Editing a minibinder against a bacterial iron transporter

The starting design is a 67-residue minibinder that lays its second and third helices across strands, loops and a short helix of its target, an iron transporter from Pseudomonadota. Every structure and binding effect described here is computed, not measured.

Target sequence: MKTSTRAFTAAAMLTGSLVLAGHAIAGEVVVGEPVEKHGMEIGAVYLQPVMMTPELPGMGEKDIHLEADIAALPGNNNGAGAWVPYLGITFTLTKDGSDWSRTGAFMPMVASDGPHYGANIKLDGPGKYHVVYHIDPPPYQGFYRHKDKETGVGKWWVPFDVEWDFAYVGTGKKGGY

Starting design: LQQFKPLFETMNLPQLYPLVNILKPIMIGFSESKLSDKDKKEAVAIVAELIGVVYEVTHEKEDEEDQ

The predicted pose of the binder on its target:
């Protein structure tokens, strides 16, 4: 089975246990275990750099396409398994044993398997890396909520970080044109 | 950078929310600059601290709106 899909296990809520998991598609490398926070499952994967439009300068010099895969958990206003839009996400990468670092922003985009947040990134060669995703809630992207009793929804959460350590050894594929 | 807190306190939420998005490109610009790796980290940290002050004020105002 060569085609990966995002798989959401719809466990019965009556058991008191709920497991939803985002799965990497074939060709993606999982950065670390997904994190559940604020009604979202937050995953990190990378693959070879991808061509995008509008074009960004320097694509041929990038090493990976890093993704933040963010899906709603049950009870989220977006419906379980739905992509969570209007997040402002930046990342910081550091490399073990080095002063090297990179801070950037993820852009929302869509691929054949659906929308995600991503960026093409230049790394500092093979090694052990630490990545932090900093996630702003939707009001920072101009997304308002109702707060009246009849139609209102609950407060947004405050900005937060999620982080992982991972080893980078290459993607096994060269970037495309 | 706490000296900027009173300025931010004069702003409302619709003014504060976009301010973070104005500051983030500055932080990213330092990360992509030709400074030494040490100086990049230091410059990024300064801008991140300022963004942190904006967050503080924003959270205080969010709490006030819910009163």
């Amino acid at each position: 089975m060569k085609t990966s899909t995002r798989a959401f296990t719809a466990a019965a809520m009556l058991t008191g246990s709920l497991v939803l998991a985002g799965h990497a598609i074939a060709g993606e490398v999982v950065v670390g275990e997904p994190v559940e926070k604020h009604g979202m499952e937050i995953g990190a994967v990378y693959l070879q750099p991808v061509m995008m439009t509008p074009e960004l300068p320097g694509m041929g010099e990038k090493d990976i396409h890093l993704e933040a895969d963010i899906a709603a958990l049950p009870g989220n206003n977006n419906g379980a398994g739905a992509w969570v839009p209007y997040l402002g996400i930046t990342f910081t990468l550091t490399k073990d044993g080095s002063d090297w670092s990179r801070t950037g922003a993820f852009m929302p985009m869509v691929a054949s398997d659906g929308p995600h947040y991503g960026a093409n990134i230049k790394l500092d060669g093979p090694g052990k890396y630490h990545v932090v995703y900093h996630i702003d809630p939707p009001p920072y992207q101009g997304f308002y909520r109702h707060k009246d009793k009849e139609t209102g929804v609950g407060k947004w959460w405050v900005p937060f970080d999620v982080e992982w350590d991972f080893a980078y050894v290459g993607t096994g594929k060269k970037g495309g044109y | 950078l706490q000296q900027f807190k009173p300025l931010f306190e004069t702003m409302n939420l619709p003014q504060l929310y976009p301010l973070v998005n104005i500051l983030k490109p500055i932080m990213i610009g330092f990360s992509e600059s030709k400074l030494s790796d040490k100086d990049k980290k230091e410059a990024v940290a300064i801008v991140a601290e300022l963004i942190g002050v904006v967050y503080e004020v924003t959270h205080e105002k969010e709490d006030e709106e819910d009163q």

On binder helix 2, Tyr17, Val20 and Asn21 gather around target Tyr140, Lys24 forms a salt bridge with target Asp136, and Met27, Ile28 and Ser31 meet the strand carrying target Thr103. Helix 3 runs from the target's Asp99 loop past Tyr140 and ends in an acidic tail beside target Arg145, Lys147 and Lys155. Residues numbered above 67 always belong to the target. Each round edits the template, meaning the best design so far.

What do p.Tyr17Trp and p.Ile28Val do to binding? They are predicted to impair it severely, so the starting design remains the template. Tyr17 rests against target Pro139 and Tyr140, and Ile28 covers Thr103, Gly104 and Ala105. The variant cannot be placed reliably on the target. A larger ring may crowd one patch while a shorter side chain underfills the other, but neither effect is isolated.

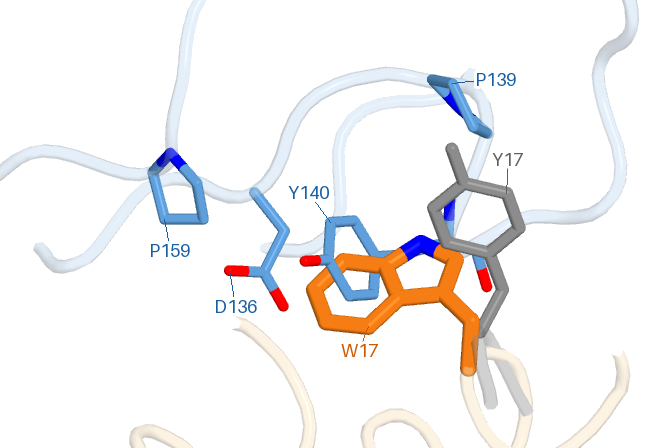
The p.Tyr17Trp variant laid onto the earlier pose, with the old side chain gray, the new one orange, and target Asp136, Pro139, Tyr140 and Pro159 blue. Each close-up shows one of several predicted models, with close polar atoms joined by dashes; the discussion ignores those that don't recur across predictions.

Is it true that p.Asp37Asn and p.Thr58Val change binding very little? No, predicted binding improves, and both edits enter the template. Asp37 lies against target Asp99 and Trp100, whereas Asn37 hydrogen-bonds to Asp99, plausibly relieving repulsion between two acids. Val58 keeps threonine's contact with Tyr140 and offers the ring a fully nonpolar surface. Either edit could carry the gain, which comes although binder His59 loses touch with Pro159.

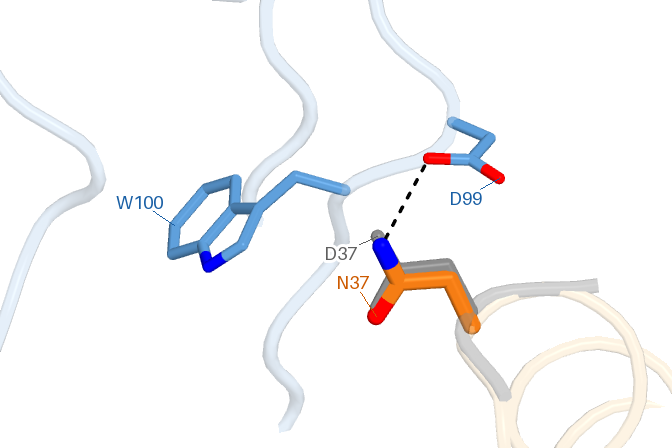
The p.Asp37Asn edit beside target Asp99 and Trp100.

Should p.Asn21Gln with p.Tyr55Lys be considered a gain-of-binding variant? Yes, it gains predicted binding and becomes the template. Gln21 keeps asparagine's hydrogen bond to the Tyr140 backbone, while its longer side chain also leans on that residue and bonds to Gln141. Lys55 replaces tyrosine's hydrogen bond to Asp136 with a salt bridge and still lies along Tyr140 and Pro159. Extra reach and complementary charge may both contribute.

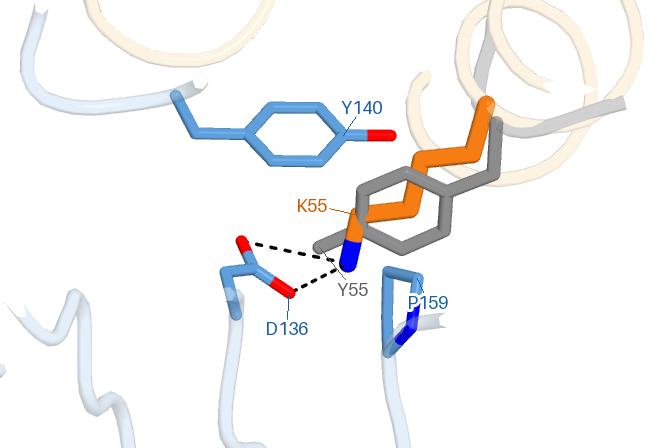
The p.Tyr55Lys edit among target Asp136, Tyr140 and Pro159.

How do p.Lys24Ile and p.Met27Ile affect binding? Modelled binding falls sharply, and the template stands. Ile24 still meets target Thr90 but cannot form lysine's salt bridge with Asp136. Ile27 loses methionine's contact with Thr103, as does the neighbouring Ile28. Short, branched side chains seem to lack the charge and reach these positions use.

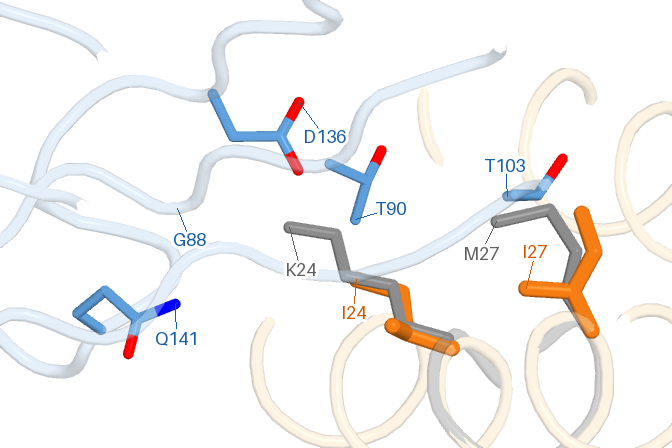
The p.Lys24Ile and p.Met27Ile edits near target Thr90, Thr103 and Asp136.

True or false: do p.Lys41Arg and p.Asp66Thr leave binding much as it is? False; computed binding deteriorates, and neither is kept. Arg41 stays against target Asp99 and Ser101 but lacks lysine's hydrogen bond to the Asp99 backbone. Thr66 still touches Lys155 but gives up the salt bridge to Arg145, and binder Glu65 loses its backbone hydrogen bond with Lys147. Both ends of helix 3 thus shed polar links, a likely source of the decline.

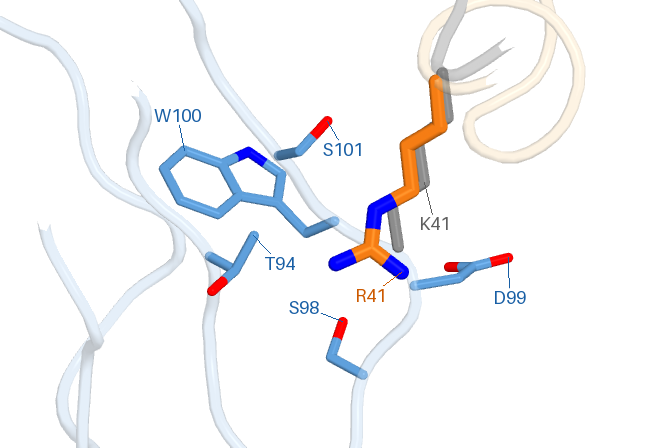
The p.Lys41Arg edit beside target Asp99, Trp100 and Ser101.

Do p.Gly29Ala and p.Lys55Tyr make a gain-of-binding variant? No, a large loss is predicted, and the pair is dropped. Tyr55 retains the contacts with Tyr140 and Pro159 but offers Asp136 a hydrogen bond in place of a salt bridge. Position 29 has no lasting target contact as either residue, so any cost of alanine would probably be indirect.

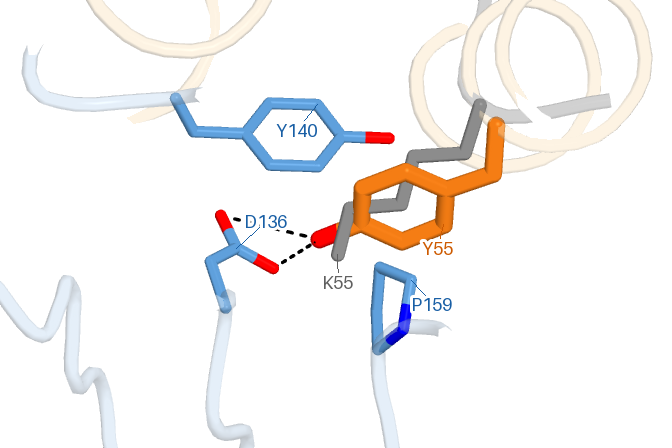
The p.Lys55Tyr edit with target Asp136, Tyr140 and Pro159.

What happens to binding with p.Gln21Val and p.Glu65Lys? It is predicted to weaken greatly, leaving the template unchanged. No dependable bound arrangement emerges, so the reasons are conjecture. Valine's side chain cannot reproduce the Gln21 hydrogen bond to Gln141. Glu65 makes a backbone hydrogen bond with Lys147, and lysine there would bring positive charge toward an already basic patch.

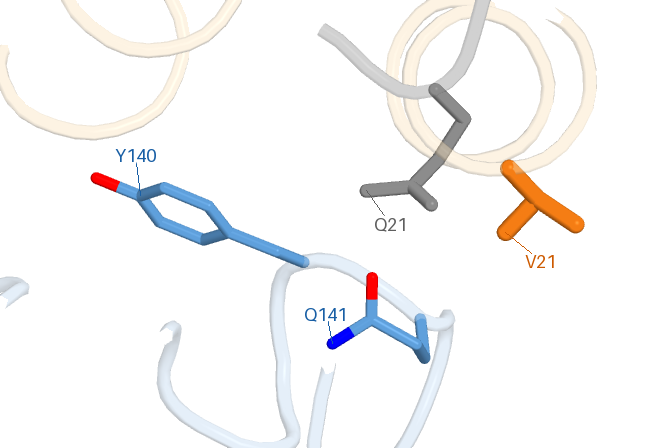
The p.Gln21Val edit near target Tyr140 and Gln141.

Is it true that p.Ile28Ser and p.Lys55Arg make little difference? No, modelled binding deteriorates badly, and both are discarded. This variant's placement is also too uncertain to give contacts. Serine would remove most of the nonpolar surface that Ile28 sets against Thr103, Gly104 and Ala105. Arginine keeps the charge that Lys55 offers Asp136, although its broader tip may fit differently.

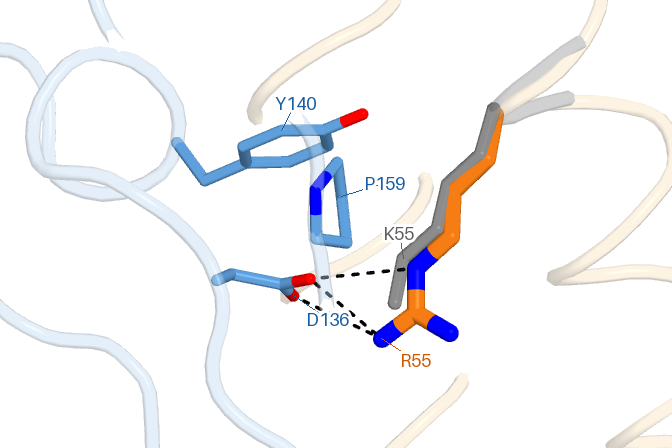
The p.Lys55Arg edit with target Asp136, Tyr140 and Pro159.

Should p.Pro18Gln with p.His59Lys count as a gain of binding? Yes, a gain is predicted, and both are carried forward. The contacts do not explain it: position 18 makes no sustained target contact before or after, Lys59 meets Val158 as histidine does, and binder Asp63 loses its salt bridge with Lys155. Replacing proline might steady helix 2, but that is untested.

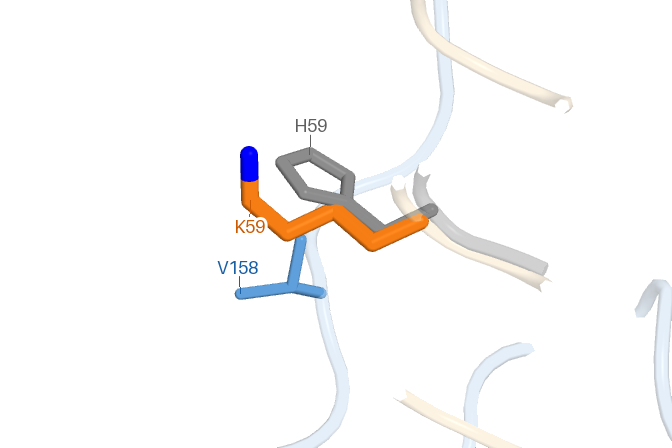
The p.His59Lys edit beside target Val158.

What do p.Gln21Lys and p.Ser31Ala do to binding? They impair computed binding heavily and are not adopted. In the current template, Gln21 touches Tyr140 and hydrogen-bonds to Gln141, whereas Lys21 merely rests against Gln141. Ala31 lacks serine's hydroxyl, loses the hydrogen bond to the Thr103 backbone and only grazes that residue. Binder Met27, Asn37 and Lys41 also lose contacts, suggesting a wider loosening.

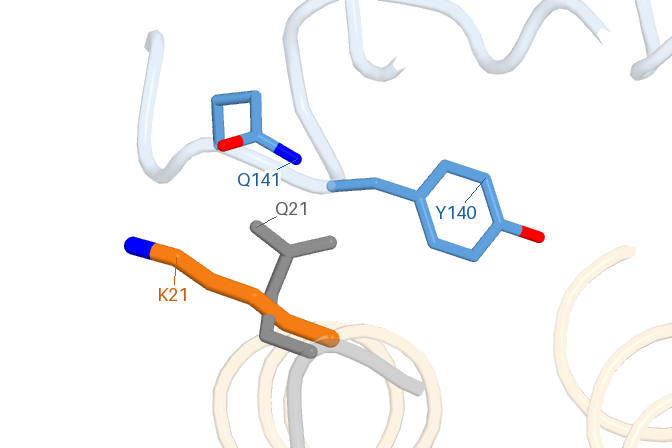
The p.Gln21Lys edit near target Tyr140 and Gln141.

True or false: is binding nearly unchanged by p.Pro14Ala and p.Gln21Leu? False; it is predicted to worsen, so the template stays. Position 14 only brushes target Tyr144 in either form. Leu21 is about the size of glutamine but has no amide to bond with Gln141, and it scarcely reaches that residue or Tyr140. This makes position 21 the likelier cause.

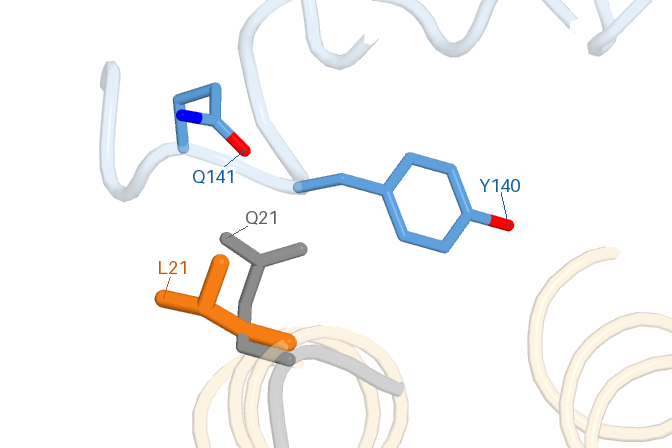
The p.Gln21Leu edit near target Tyr140 and Gln141.

Is p.Gln21Lys with p.Lys55Tyr a gain-of-binding variant? No, it loses predicted binding and is set aside. Lys21 forfeits the Gln141 hydrogen bond and only skims Tyr140 and Gln141, while Tyr55 again trades the Asp136 salt bridge for a hydrogen bond. The loss is milder than in the earlier rounds containing either edit, which hints that their partners there matter or that the effects do not simply add.

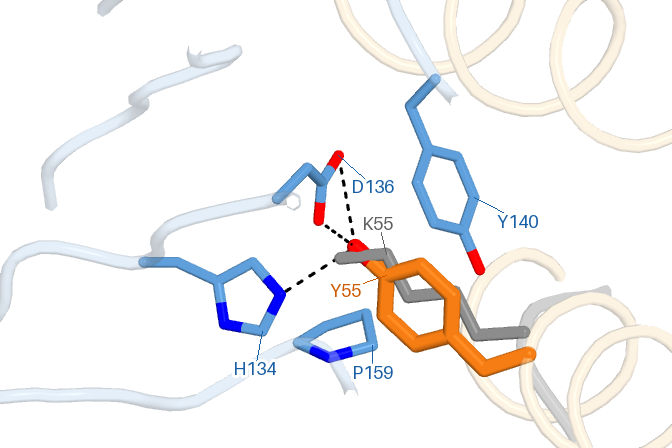
The p.Lys55Tyr edit among target His134, Asp136, Tyr140 and Pro159.

How does binding respond to p.Gln21Lys and p.Glu32Asp? It is expected to drop steeply, and neither edit is retained. Lys21 touches Tyr140 but makes no hydrogen bond to Gln141. Asp32 forms a salt bridge with Arg102 where glutamate has no stable contact, and binder Asp63 regains its bridge to Lys155. These additions apparently fail to compensate, and the contacts leave the size of the drop unexplained.

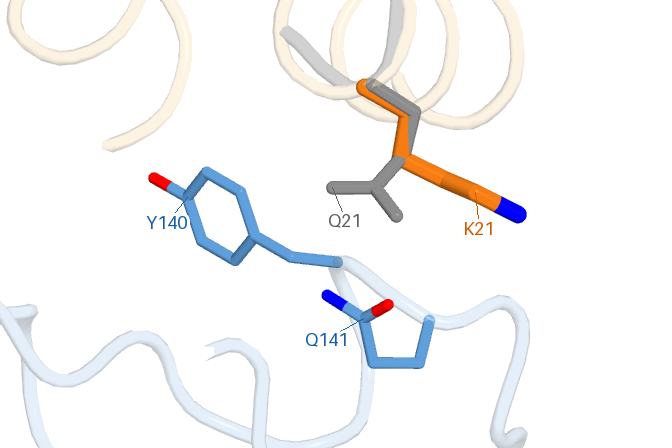
The p.Gln21Lys edit beside target Tyr140 and Gln141.

Is it true that p.Asn37Tyr and p.Val58Thr hardly alter binding? No, predicted binding becomes far weaker, and the template holds. Tyr37 lies against Asp99 and Trp100 without asparagine's hydrogen bond, and the more polar Thr58 keeps only a trace of valine's contact with Tyr140. Both changes could hurt, and new salt bridges from binder Asp63 and Asp66 to Lys155 do not rescue the variant.

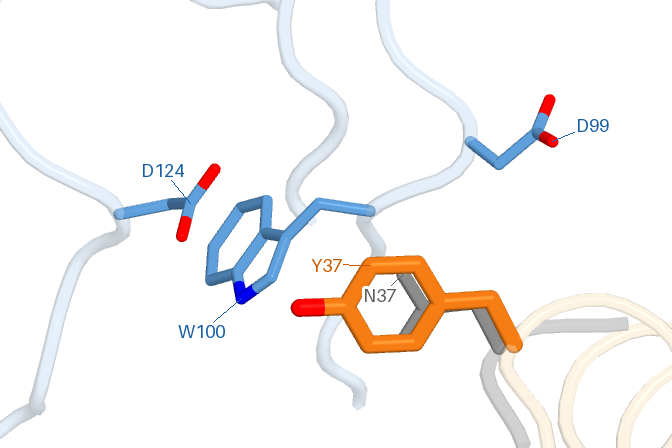
The p.Asn37Tyr edit near target Asp99, Trp100 and Asp124.

Should p.Ser31Asn with p.Lys41Tyr be regarded as a gain of binding? No, the computed loss is large, and both are rejected. Asn31 preserves the hydrogen bond to the Thr103 backbone but leans on Arg102 instead of Thr103. Tyr41 keeps only the Ser101 contact, and both it and binder Asn37 let go of Asp99. Release of this acidic loop is a plausible cause.

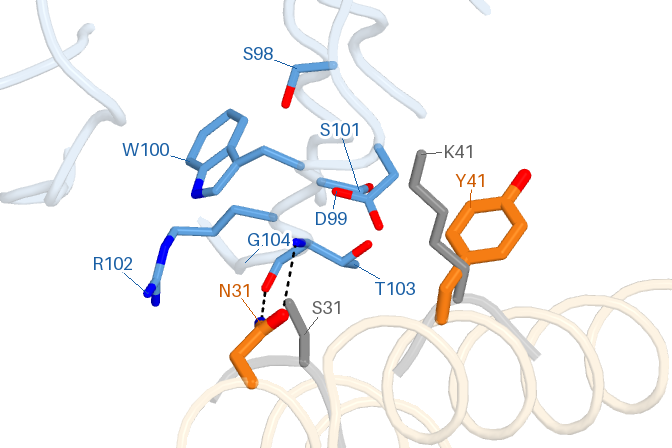
The p.Lys41Tyr and p.Ser31Asn edits along target Asp99, Ser101, Arg102 and Thr103.

What effect do p.Ile28His and p.Ser31Tyr have on binding? They greatly impair it in the prediction, so the template is unchanged. His28 gains a Thr90 contact and a hydrogen bond to Thr103 but leaves Ala105. Tyr31 spreads over Ser101, Arg102 and Thr103, bonding to Ser101 instead of the Thr103 backbone. Binder Met27 loses Thr103, while the tail gains salt bridges to Lys155. Despite their new contacts, the rings may be too bulky for helix 2 to sit closely on the strand.

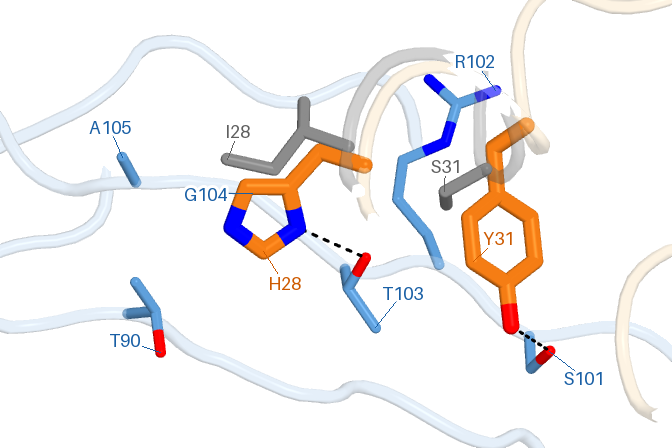
The p.Ile28His and p.Ser31Tyr edits with target Thr90 and the strand from Ser101 to Ala105.

True or false: do p.Gln21Tyr and p.Lys24Asn change binding very little? False; modelled binding deteriorates sharply, and neither is kept. Tyr21 touches Gln141 but loses glutamine's hydrogen bond and its Tyr140 contact. The short, neutral Asn24 hardly reaches Thr90 or Asp136. As with isoleucine at this position, the missing salt bridge probably contributes.

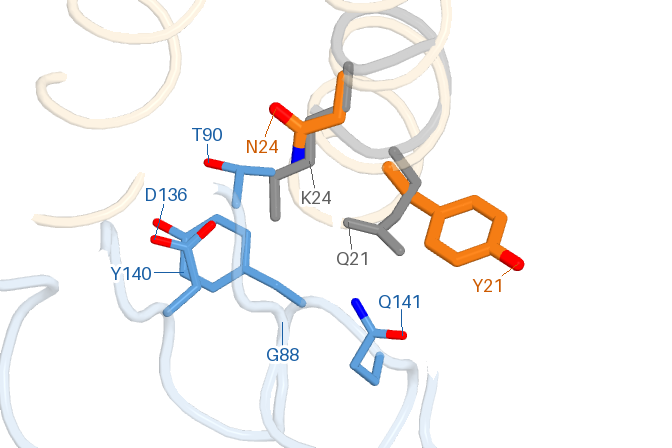
The p.Gln21Tyr and p.Lys24Asn edits near target Thr90, Asp136, Tyr140 and Gln141.

Do p.Lys41Met and p.Lys55Glu qualify as a gain-of-binding variant? No, they lose predicted binding and are left out. Met41 gives up the backbone hydrogen bond to Asp99 and only brushes Asp99 and Ser101. Glu55 puts a negative charge beside Asp136, and binder Gln21 slips off Tyr140. However, Glu55 still meets Tyr140 and Pro159 and bonds to His134, and binder Asp63 pairs with Lys155, which may soften the loss.

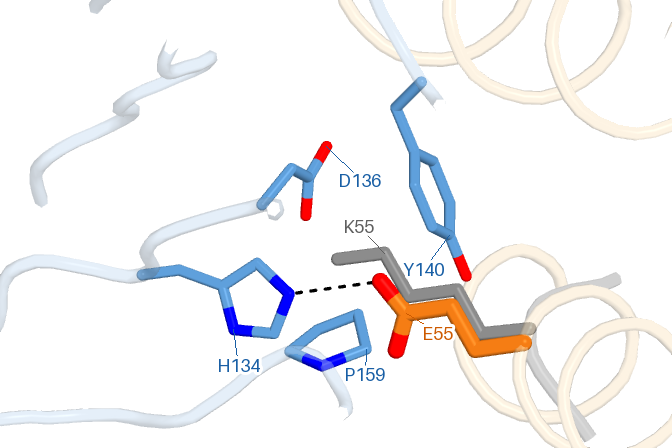
The p.Lys55Glu edit among target His134, Asp136, Tyr140 and Pro159.

The best design overall is the template from the ninth round, carrying p.Pro18Gln, p.Asn21Gln, p.Asp37Asn, p.Tyr55Lys, p.Thr58Val and p.His59Lys. It is predicted to bind far better than the start, and its interface is modelled with confidence, although binder Lys40 sits near the like-charged target Arg102.

Final design: LQQFKPLFETMNLPQLYQLVQILKPIMIGFSESKLSNKDKKEAVAIVAELIGVVKEVVKEKEDEEDQ

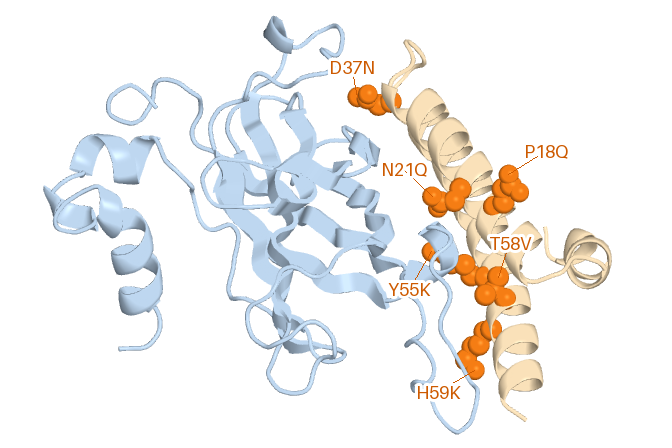
The whole final complex, with the target pale blue, the binder pale orange and side chains that differ from the start as orange spheres.

Because every round pairs two edits, the preferences at single positions are inferences. The predictions favor a binder that surrounds target Tyr140 with the nonpolar surfaces of Tyr17, Val20 and Val58, and has a long amide at position 21 to reach Gln141. They favor lysines at 24 and 55 to pair with Asp136. Along the Thr103 strand, they prefer hydrophobic Met27 and Ile28 with a small hydrogen-bonding serine at 31. Neutral Asn37 and positive Lys41 suit the Asp99 loop, Lys59 is accommodated beside Val158, and an acid at 66 complements Arg145.

The predictions disfavor variants that replace Gln21 with a hydrophobic, aromatic or basic residue, remove the lysines at 24, 41 or 55, shrink Ile28, or put bulky rings against the strand and the Asp99 loop. Extra salt bridges from the tail to Lys155 appear repeatedly in poorer variants, so the predictions favor preserving the close fit around Tyr140, Asp136, Thr103 and Asp99 over adding contacts at the edge.